Editing a minibinder against a Flavobacterium RES domain-containing protein

The target is a RES domain-containing protein from Flavobacterium.

Target sequence, possibly one domain of the protein: MTSFKKSDLKYENQYVWKRDSGDGPYIGKIDRDRLDRNEGYEVLYFANSNLSSTSTVRDLHKFEDLIRELPSREVMKENIIKYIRDNW

Starting binder sequence: SKIEAELRKKSSEELLNIVFSVIALINKTGAGKVPKETMLRAQTSVKVLGERGAESLVKKIRARAKQSDDLYIVPILGAVKDALDAIKKAKGLQ

Here is the predicted structure of the unmutated complex.
């Protein structure tokens, strides 16, 4: 995983943050197939799980911008990944 | 840098093959297993190809990279965009 933080996100102040950072060990109840793009911890986890160790904060912001271009009905991670790749 | 100096000694075909082999490695190992220095070699190879004006080779890299479903490919796509932009700018200045 890359190690981006909440504060690295371009839209940090616009996401909903349902979980407190620093709660006990992470158990991982995030939906495997779907992304809630309005939930900050889900977006951060998605970025850290998929972006390269050579990715920069500028890359993270482009990743966020591309997710936000998709219509709200598009929730499938597989399709979001393909869109990001195709429009990078 | 030492990596960049080494890569500048290589032919454009050798640089293309380096990038293709890294794309293949990304596809084989999945997210998170390609070493950072391996990624940097691929990114720098694309940069050098761009500096050489090797537009057709950079476009081949773009086409191959866009076949991947692994977002580890993103820094290579970023390098491709930068290389193509640099080639376009150089043509406009001539």
């Amino acid at each position: 995983m890359t190690s981006f933080k909440k504060s690295d996100l371009k839209y940090e102040n616009q996401y909903v943050w349902k979980r407190d950072s620093g709660d006990g060990p992470y158990i991982g109840k995030i939906d495997r197939d779907r992304l809630d793009r309005n939930e900050g911890y889900e977006v951060l986890y998605f970025a850290n799980s998929n972006l390269s160790s050579t990715s920069t904060v500028r890359d993270l912001h482009k990743f966020e911008d591309l997710i936000r271009e998709l219509p709200s009905r598009e929730v499938m991670k597989e399709n979001i990944i393909k869109y990001i790749r195709d429009n990078w | 840098s030492k990596i960049e100096a080494e890569l500048r000694k290589k032919s454009s075909e050798e640089l293309l093959n380096i990038v293709f082999s890294v794309i293949a490695l990304i596809n084989k190992t999945g997210a998170g297993k390609v070493p950072k220095e391996t990624m940097l070699r691929a990114q720098t190879s694309v940069k050098v190809l761009g500096e050489r004006g090797a537009e057709s080779l950079v476009k081949k890299i773009r086409a191959r990279a866009k076949q991947s479903d692994d977002l580890y490919i993103v820094p290579i796509l970023g390098a491709v965009k930068d290389a193509l932009d640099a080639i376009k700018k150089a043509k406009g200045l001539q």

Every structure and outcome here reflects a computer prediction of the interface, and none comes from a laboratory measurement.

The first round changes binder lysine 81 to alanine, and computed binding goes down sharply. Lys81, in helix 5, only grazes target Lys62, yet with alanine there the binder cannot be placed reliably on the target. So faint a contact does not explain the loss. The starting sequence remains the working design, which is replaced only when a variant outranks it.

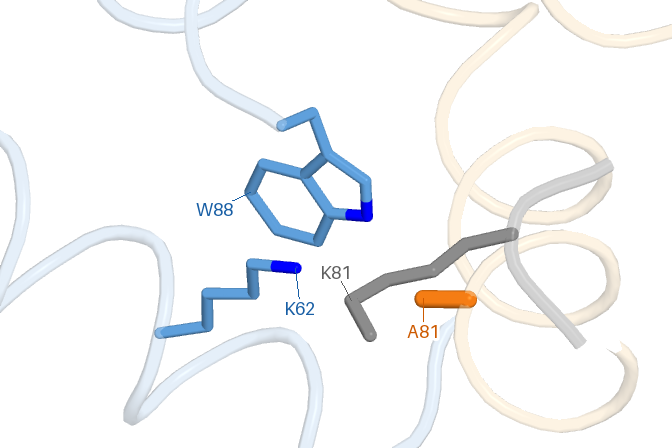
Binder lysine 81 to alanine beside target Lys62 and Trp88, with the old side chain gray, the new one orange and target residues blue. Throughout, dashed lines are the polar contacts of just the one model drawn; the text goes by what most predictions agree on, which may be fewer bonds.

The next edit, binder valine 74 to alanine, brings a large predicted loss. Val74, also in helix 5, rests against target Trp88, whereas the variant has no dependable binding position. Alanine is probably too short to cover the nonpolar face of the indole ring.

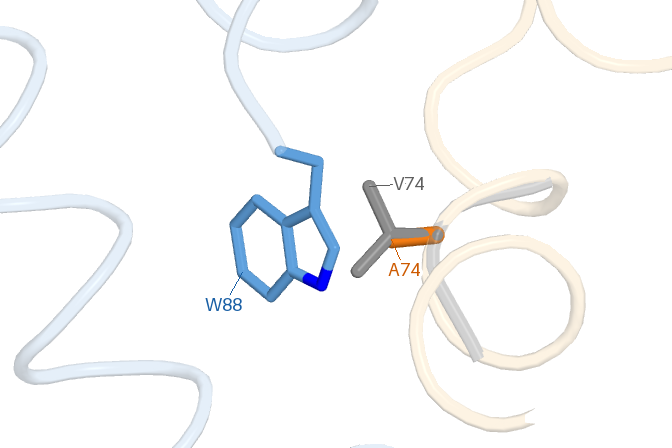
Binder valine 74 to alanine, overlaid on the earlier pose, with target Trp88.

With binder aspartate 69 changed to glutamate, the design ranks lower. Asp69, in the loop before helix 5, forms a salt bridge with target Arg85, while glutamate merely brushes that arginine and target Ile81. The charge is the same, so the extra methylene presumably carries the carboxylate out of position.

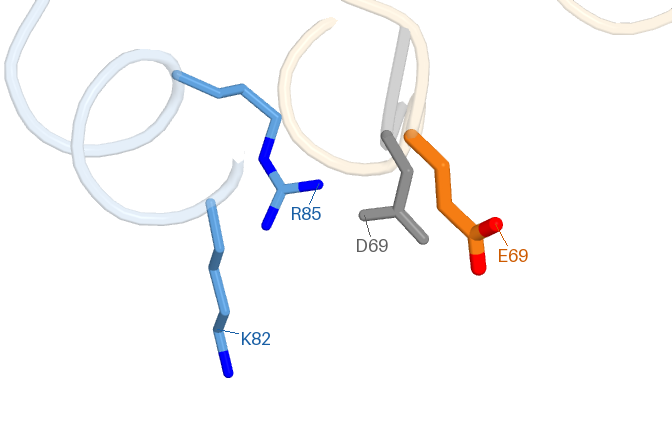
Binder aspartate 69 to glutamate, with target Lys82 and Arg85.

Changing binder tyrosine 72 to alanine gives a predicted gain. From helix 5, the tyrosine lies against target Leu51 and Ser52 and hydrogen bonds to the backbone of Ser53. Alanine gives up these contacts, and its own backbone bonds to that of target Asn50. Removing the ring may let the main chains approach more closely. Ala72 enters the working design.

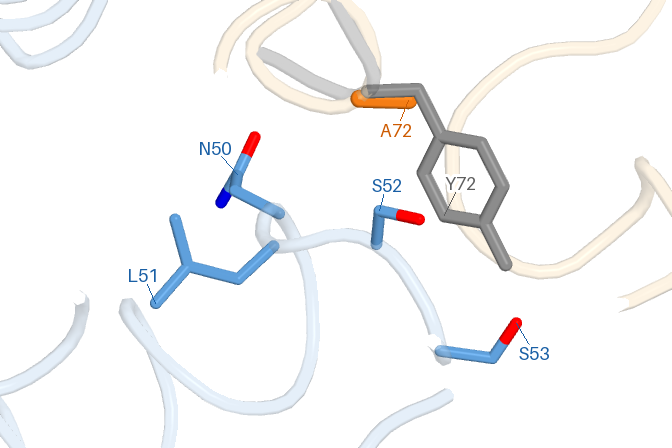
Binder tyrosine 72 to alanine, with target Asn50, Leu51, Ser52 and Ser53.

On this new background, binder aspartate 69 to glutamate is tried again, and the modelled interaction gets weaker. The salt bridge to target Arg85 again gives way to glancing contact with Ile81 and Arg85. The preference for the shorter acid thus holds with either residue at binder position 72.

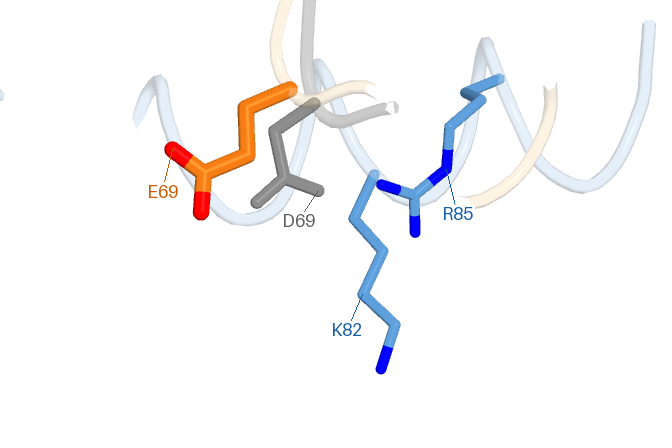
Binder aspartate 69 to glutamate in the Ala72 design, with target Lys82 and Arg85.

The following round takes binder aspartate 69 to phenylalanine, which is inferior by the score. The ring settles against target Lys82, but it cannot form a salt bridge with Arg85. The new packing apparently repays less than the charge pair provides.

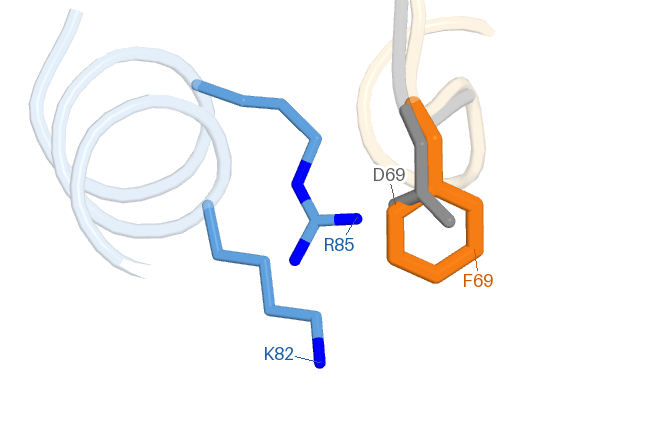
Binder aspartate 69 to phenylalanine, with target Lys82 and Arg85.

Editing binder leucine 71 to tryptophan makes the modelled interaction much weaker. Leu71, in helix 5, nestles among target Asn50, Phe63, Ile81, Ile84 and Arg85, a largely hydrophobic site suited to a branched aliphatic chain. With tryptophan no convincing complex emerges, suggesting that the broad, rigid indole does not fit.

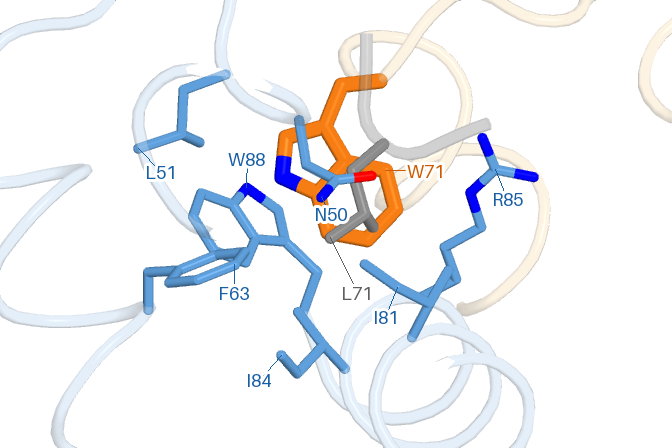
Binder leucine 71 to tryptophan, with target residues including Asn50, Phe63, Ile81, Ile84 and Arg85.

One round combines binder alanine 31 to valine, glutamine 43 to serine and leucine 71 to tyrosine, and the variant ranks far lower. In the working design, loop residue Ala31 skims target Met1 and Ser49 through Leu51, Gln43 in helix 3 hydrogen bonds to target Thr54, and Leu71 fills its hydrophobic site. The variant's placement is uncertain. Serine may fall short of Thr54, or either larger residue may crowd its neighbors, but these effects cannot be separated.

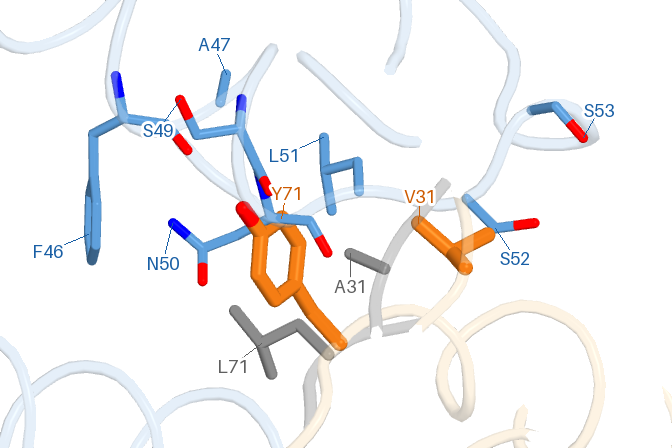
Binder leucine 71 to tyrosine and alanine 31 to valine, overlaid on the earlier pose, with target residues including Phe46, Ser49, Asn50 and Leu51.

When binder lysine 66 is changed to aspartate, computed binding goes down. Lys66, in helix 4, hydrogen bonds through its backbone to target Arg85 and also bonds to the backbone of target Asp86. Aspartate hardly reaches Arg85.

Other contacts shift as well. Binder Gly32 and Ala65 gain backbone hydrogen bonds to target Met1 and Arg85, respectively, but binder Lys36 loses its packing against target Thr54, and Ala72 its bond to target Asn50. Binder Asp69 loses its salt bridge and sits near the like charge of target Asp86. Reversing one charge seems to reseat the binder less favorably.

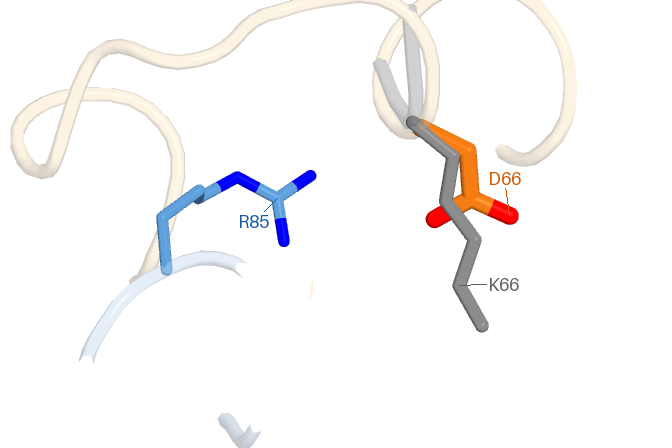
Binder lysine 66 to aspartate, with the old binder overlaid on the new pose beside target Arg85.

Binder methionine 39 to glutamine, aspartate 69 to glutamate and leucine 77 to tyrosine together produce a large predicted loss. Beforehand, Met39 in helix 3 leans on target Thr54, Asp69 pairs with target Arg85, and Leu77 in helix 5 meets target Trp88. Afterward the contacts cannot be assigned with confidence. Glu69 alone costs less than this, so the other edits probably add to the damage.

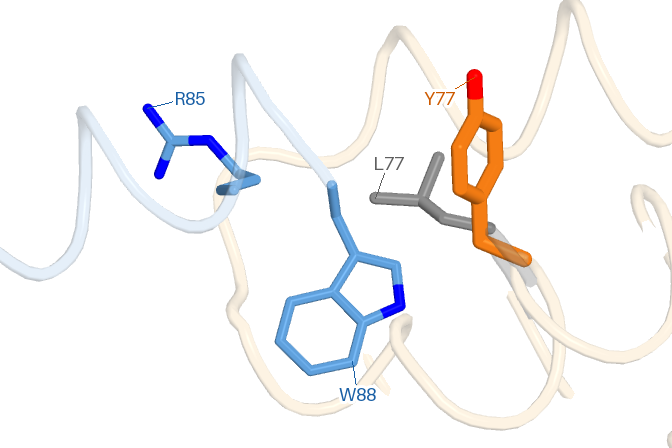
Binder leucine 77 to tyrosine, with target Arg85 and Trp88.

Taking binder aspartate 69 to tyrosine leaves the design ranking lower. Like phenylalanine, tyrosine trades the salt bridge with target Arg85 for contact with Lys82, and here binder Leu71 also loses its packing against Arg85. Neither a longer acid nor an aromatic ring appears to replace what aspartate offers at this position.

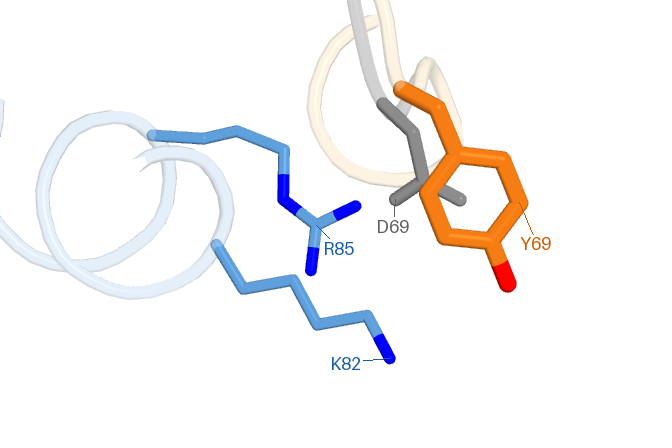
Binder aspartate 69 to tyrosine, with target Lys82 and Arg85.

In the same loop, binder aspartate 70 to threonine proves inferior by the score. Asp70 lightly touches target Asn50, and threonine touches target Ile81 just as lightly. However, binder Asp69 and Leu71 lose their salt bridge and packing with target Arg85. The effect is probably indirect, with the beta-branched threonine altering the shape of the loop.

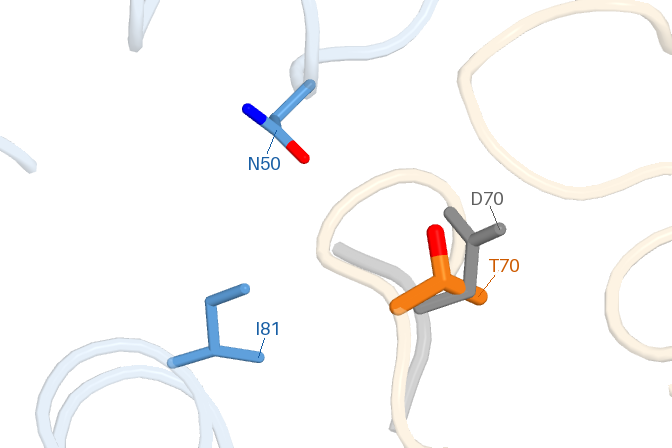
Binder aspartate 70 to threonine, with target Asn50 and Ile81.

With binder aspartate 70 changed to leucine, computed binding goes down steeply. No reliable arrangement of the two proteins is found, and the aspartate's marginal contact with target Asn50 does not account for that. A hydrophobic side chain may be ill suited to this loop position.

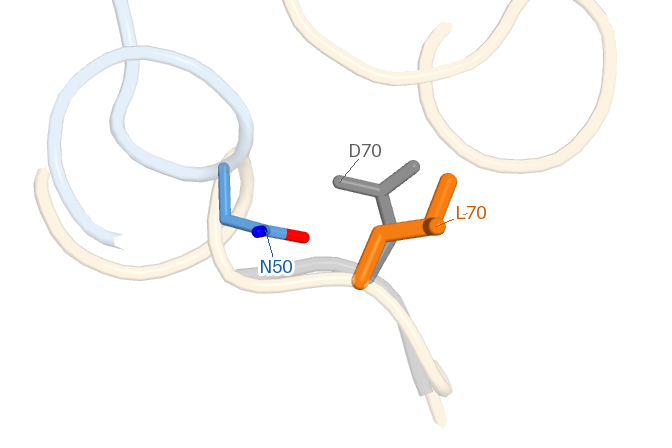
Binder aspartate 70 to leucine, with target Asn50.

The next round joins binder lysine 66 to aspartate, leucine 71 to methionine and proline 75 to asparagine, and the modelled interaction gets far weaker. The original residues supply bonds to target Arg85 and Asp86, the filling of the hydrophobic site, and the contact of Pro75 in helix 5 with target Ser52. The variant has no well-defined position on the target. Asp66 is unfavorable by itself, but the shares of Met71 and Asn75 are unknown.

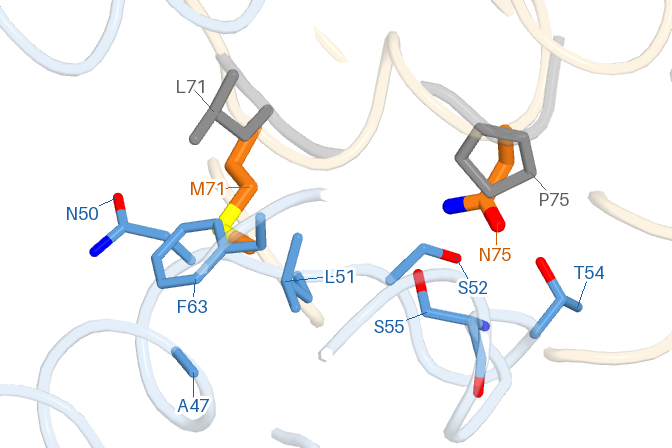
Binder leucine 71 to methionine and proline 75 to asparagine, overlaid on the earlier pose, with target residues including Asn50, Ser52 and Phe63.

Editing binder leucine 71 to alanine causes a large predicted loss. A methyl group cannot span the space that leucine occupies among target Phe63, Ile81 and Ile84, and the complex is no longer predicted with confidence. Since tryptophan also fares poorly, the site seems to select for size and shape as well as hydrophobicity.

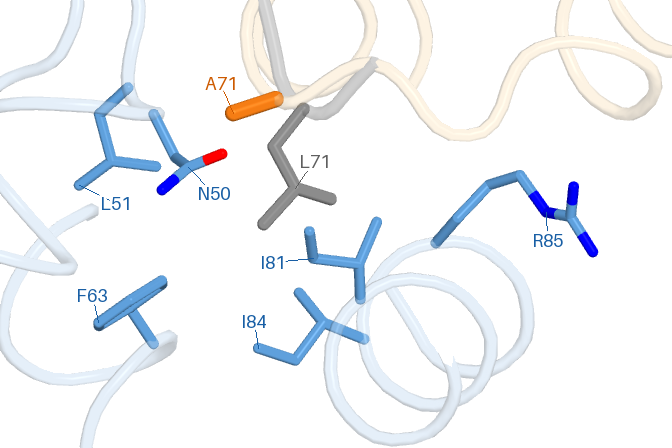
Binder leucine 71 to alanine, overlaid on the earlier pose, with target residues including Phe63, Ile81 and Ile84.

When binder valine 74 is changed to leucine, computed binding goes up. Leucine keeps the contact with target Trp88, extends to target Ile84 and adds a hydrogen bond from its backbone to Trp88. The longer chain likely covers this nonpolar surface more fully, outweighing the loss of the bond between binder Lys66 and the backbone of target Asp86. Leu74 joins Ala72 in the working design.

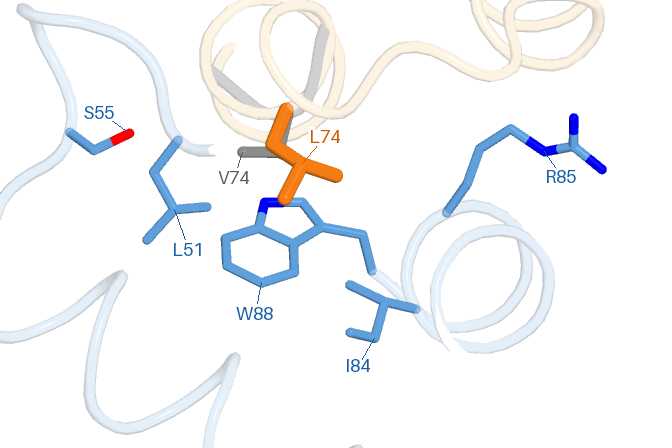
Binder valine 74 to leucine, with target residues including Ile84 and Trp88.

Changing binder leucine 74 to tryptophan yields a design that ranks far lower. The fit against target Ile84 and Trp88 gives way to an unresolved binding mode. The series suggests a size optimum, with alanine too small, valine workable, leucine better and tryptophan too bulky.

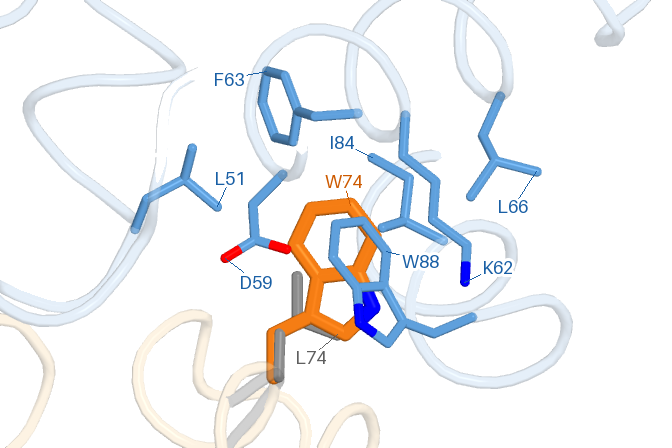
Binder leucine 74 to tryptophan, overlaid on the earlier pose, with target residues including Phe63, Ile84 and Trp88.

A variant combining binder lysine 66 to tryptophan, leucine 74 to valine and glycine 78 to tryptophan is greatly inferior by the score. In the working design, the Lys66 backbone bonds to target Arg85, Leu74 covers target Ile84 and Trp88, and Gly78 in helix 5 just reaches Trp88. The variant finds no trustworthy placement. Valine supports a complex in earlier designs, so suspicion falls on the added rings, although neither is tested alone.

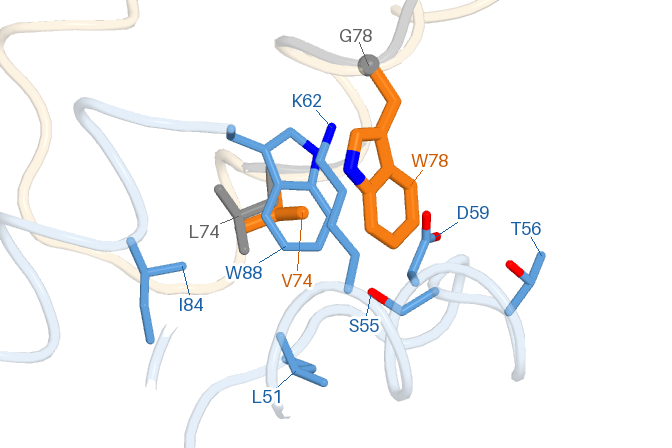
Binder leucine 74 to valine and glycine 78 to tryptophan, overlaid on the earlier pose, with target residues including Lys62, Ile84 and Trp88.

Binder lysine 36 to tyrosine, arginine 62 to leucine and aspartate 70 to glutamine together make the modelled interaction stronger. Lys36 in helix 3 only skirts target Ser53 and Thr54, whereas tyrosine lies against both and hydrogen bonds through its backbone to Ser53. Binder position 62, in helix 4, has no lasting target contact before or after, and Gln70 gives up the aspartate's faint touch on target Asn50.

Elsewhere, binder Leu71 gains contact with target Phe46, and Ala72 with target Ser52. Binder Leu40 loses its packing against target Thr54, and Asp69 its salt bridge to target Arg85, so that bridge is dispensable in this setting. Fuller coverage of the target loop is a plausible reason for the gain, but no single edit can take the credit. All three are kept.

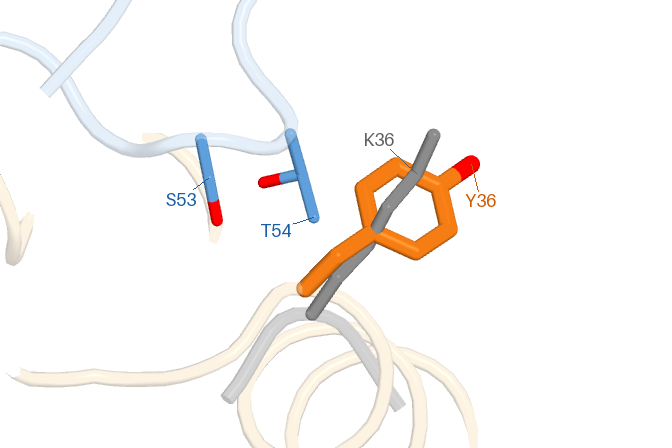
Binder lysine 36 to tyrosine, with target Ser53 and Thr54.

This working design is the best overall, carrying Tyr36, Leu62, Gln70, Ala72 and Leu74. It ranks far higher than the start, and its interface is predicted with confidence.

Final binder sequence: SKIEAELRKKSSEELLNIVFSVIALINKTGAGKVPYETMLRAQTSVKVLGERGAESLVKKILARAKQSDQLAILPILGAVKDALDAIKKAKGLQ

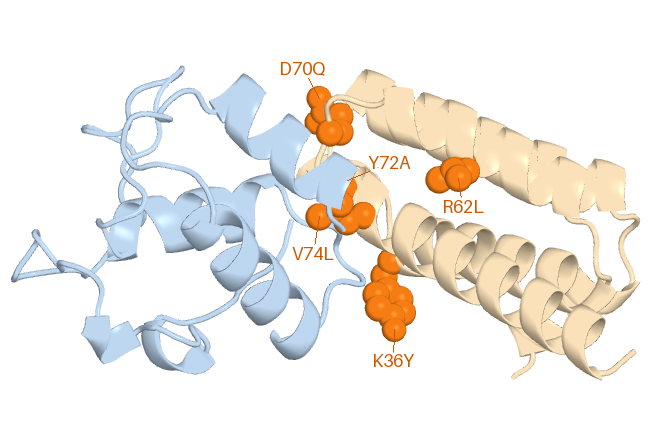
The whole final complex, with the target pale blue, the binder pale orange and the side chains that differ from the start as orange spheres.

Against this target, the predictions favor medium-sized aliphatic side chains on binder helix 5. Leu71 sits among target Phe46, Asn50, Leu51, Ile81 and Ile84, and Leu74 covers target Ile84 and Trp88. Alanine and tryptophan are both strongly disfavored at either position. At binder position 72, alanine is preferred to tyrosine, bonding through its backbone to target Asn50 and joining Pro75 against target Ser52.

Around this core, the favored design meets the target loop at Ser53 and Thr54 with helix 3, using Tyr36 and Met39 for packing and Gln43 for a hydrogen bond, though none of these is tested alone. On the other flank, the backbones of binder Lys66 and Ser68 hold target Arg85. The predictions favor lysine over aspartate at binder position 66, and aspartate over glutamate or an aromatic ring at 69. At 70 they accept aspartate or, in combination, glutamine, and disfavor threonine and especially leucine. They also favor keeping binder Lys81 despite the nearby like charge of target Lys62, a reminder that a residue with little visible contact is not always free to change.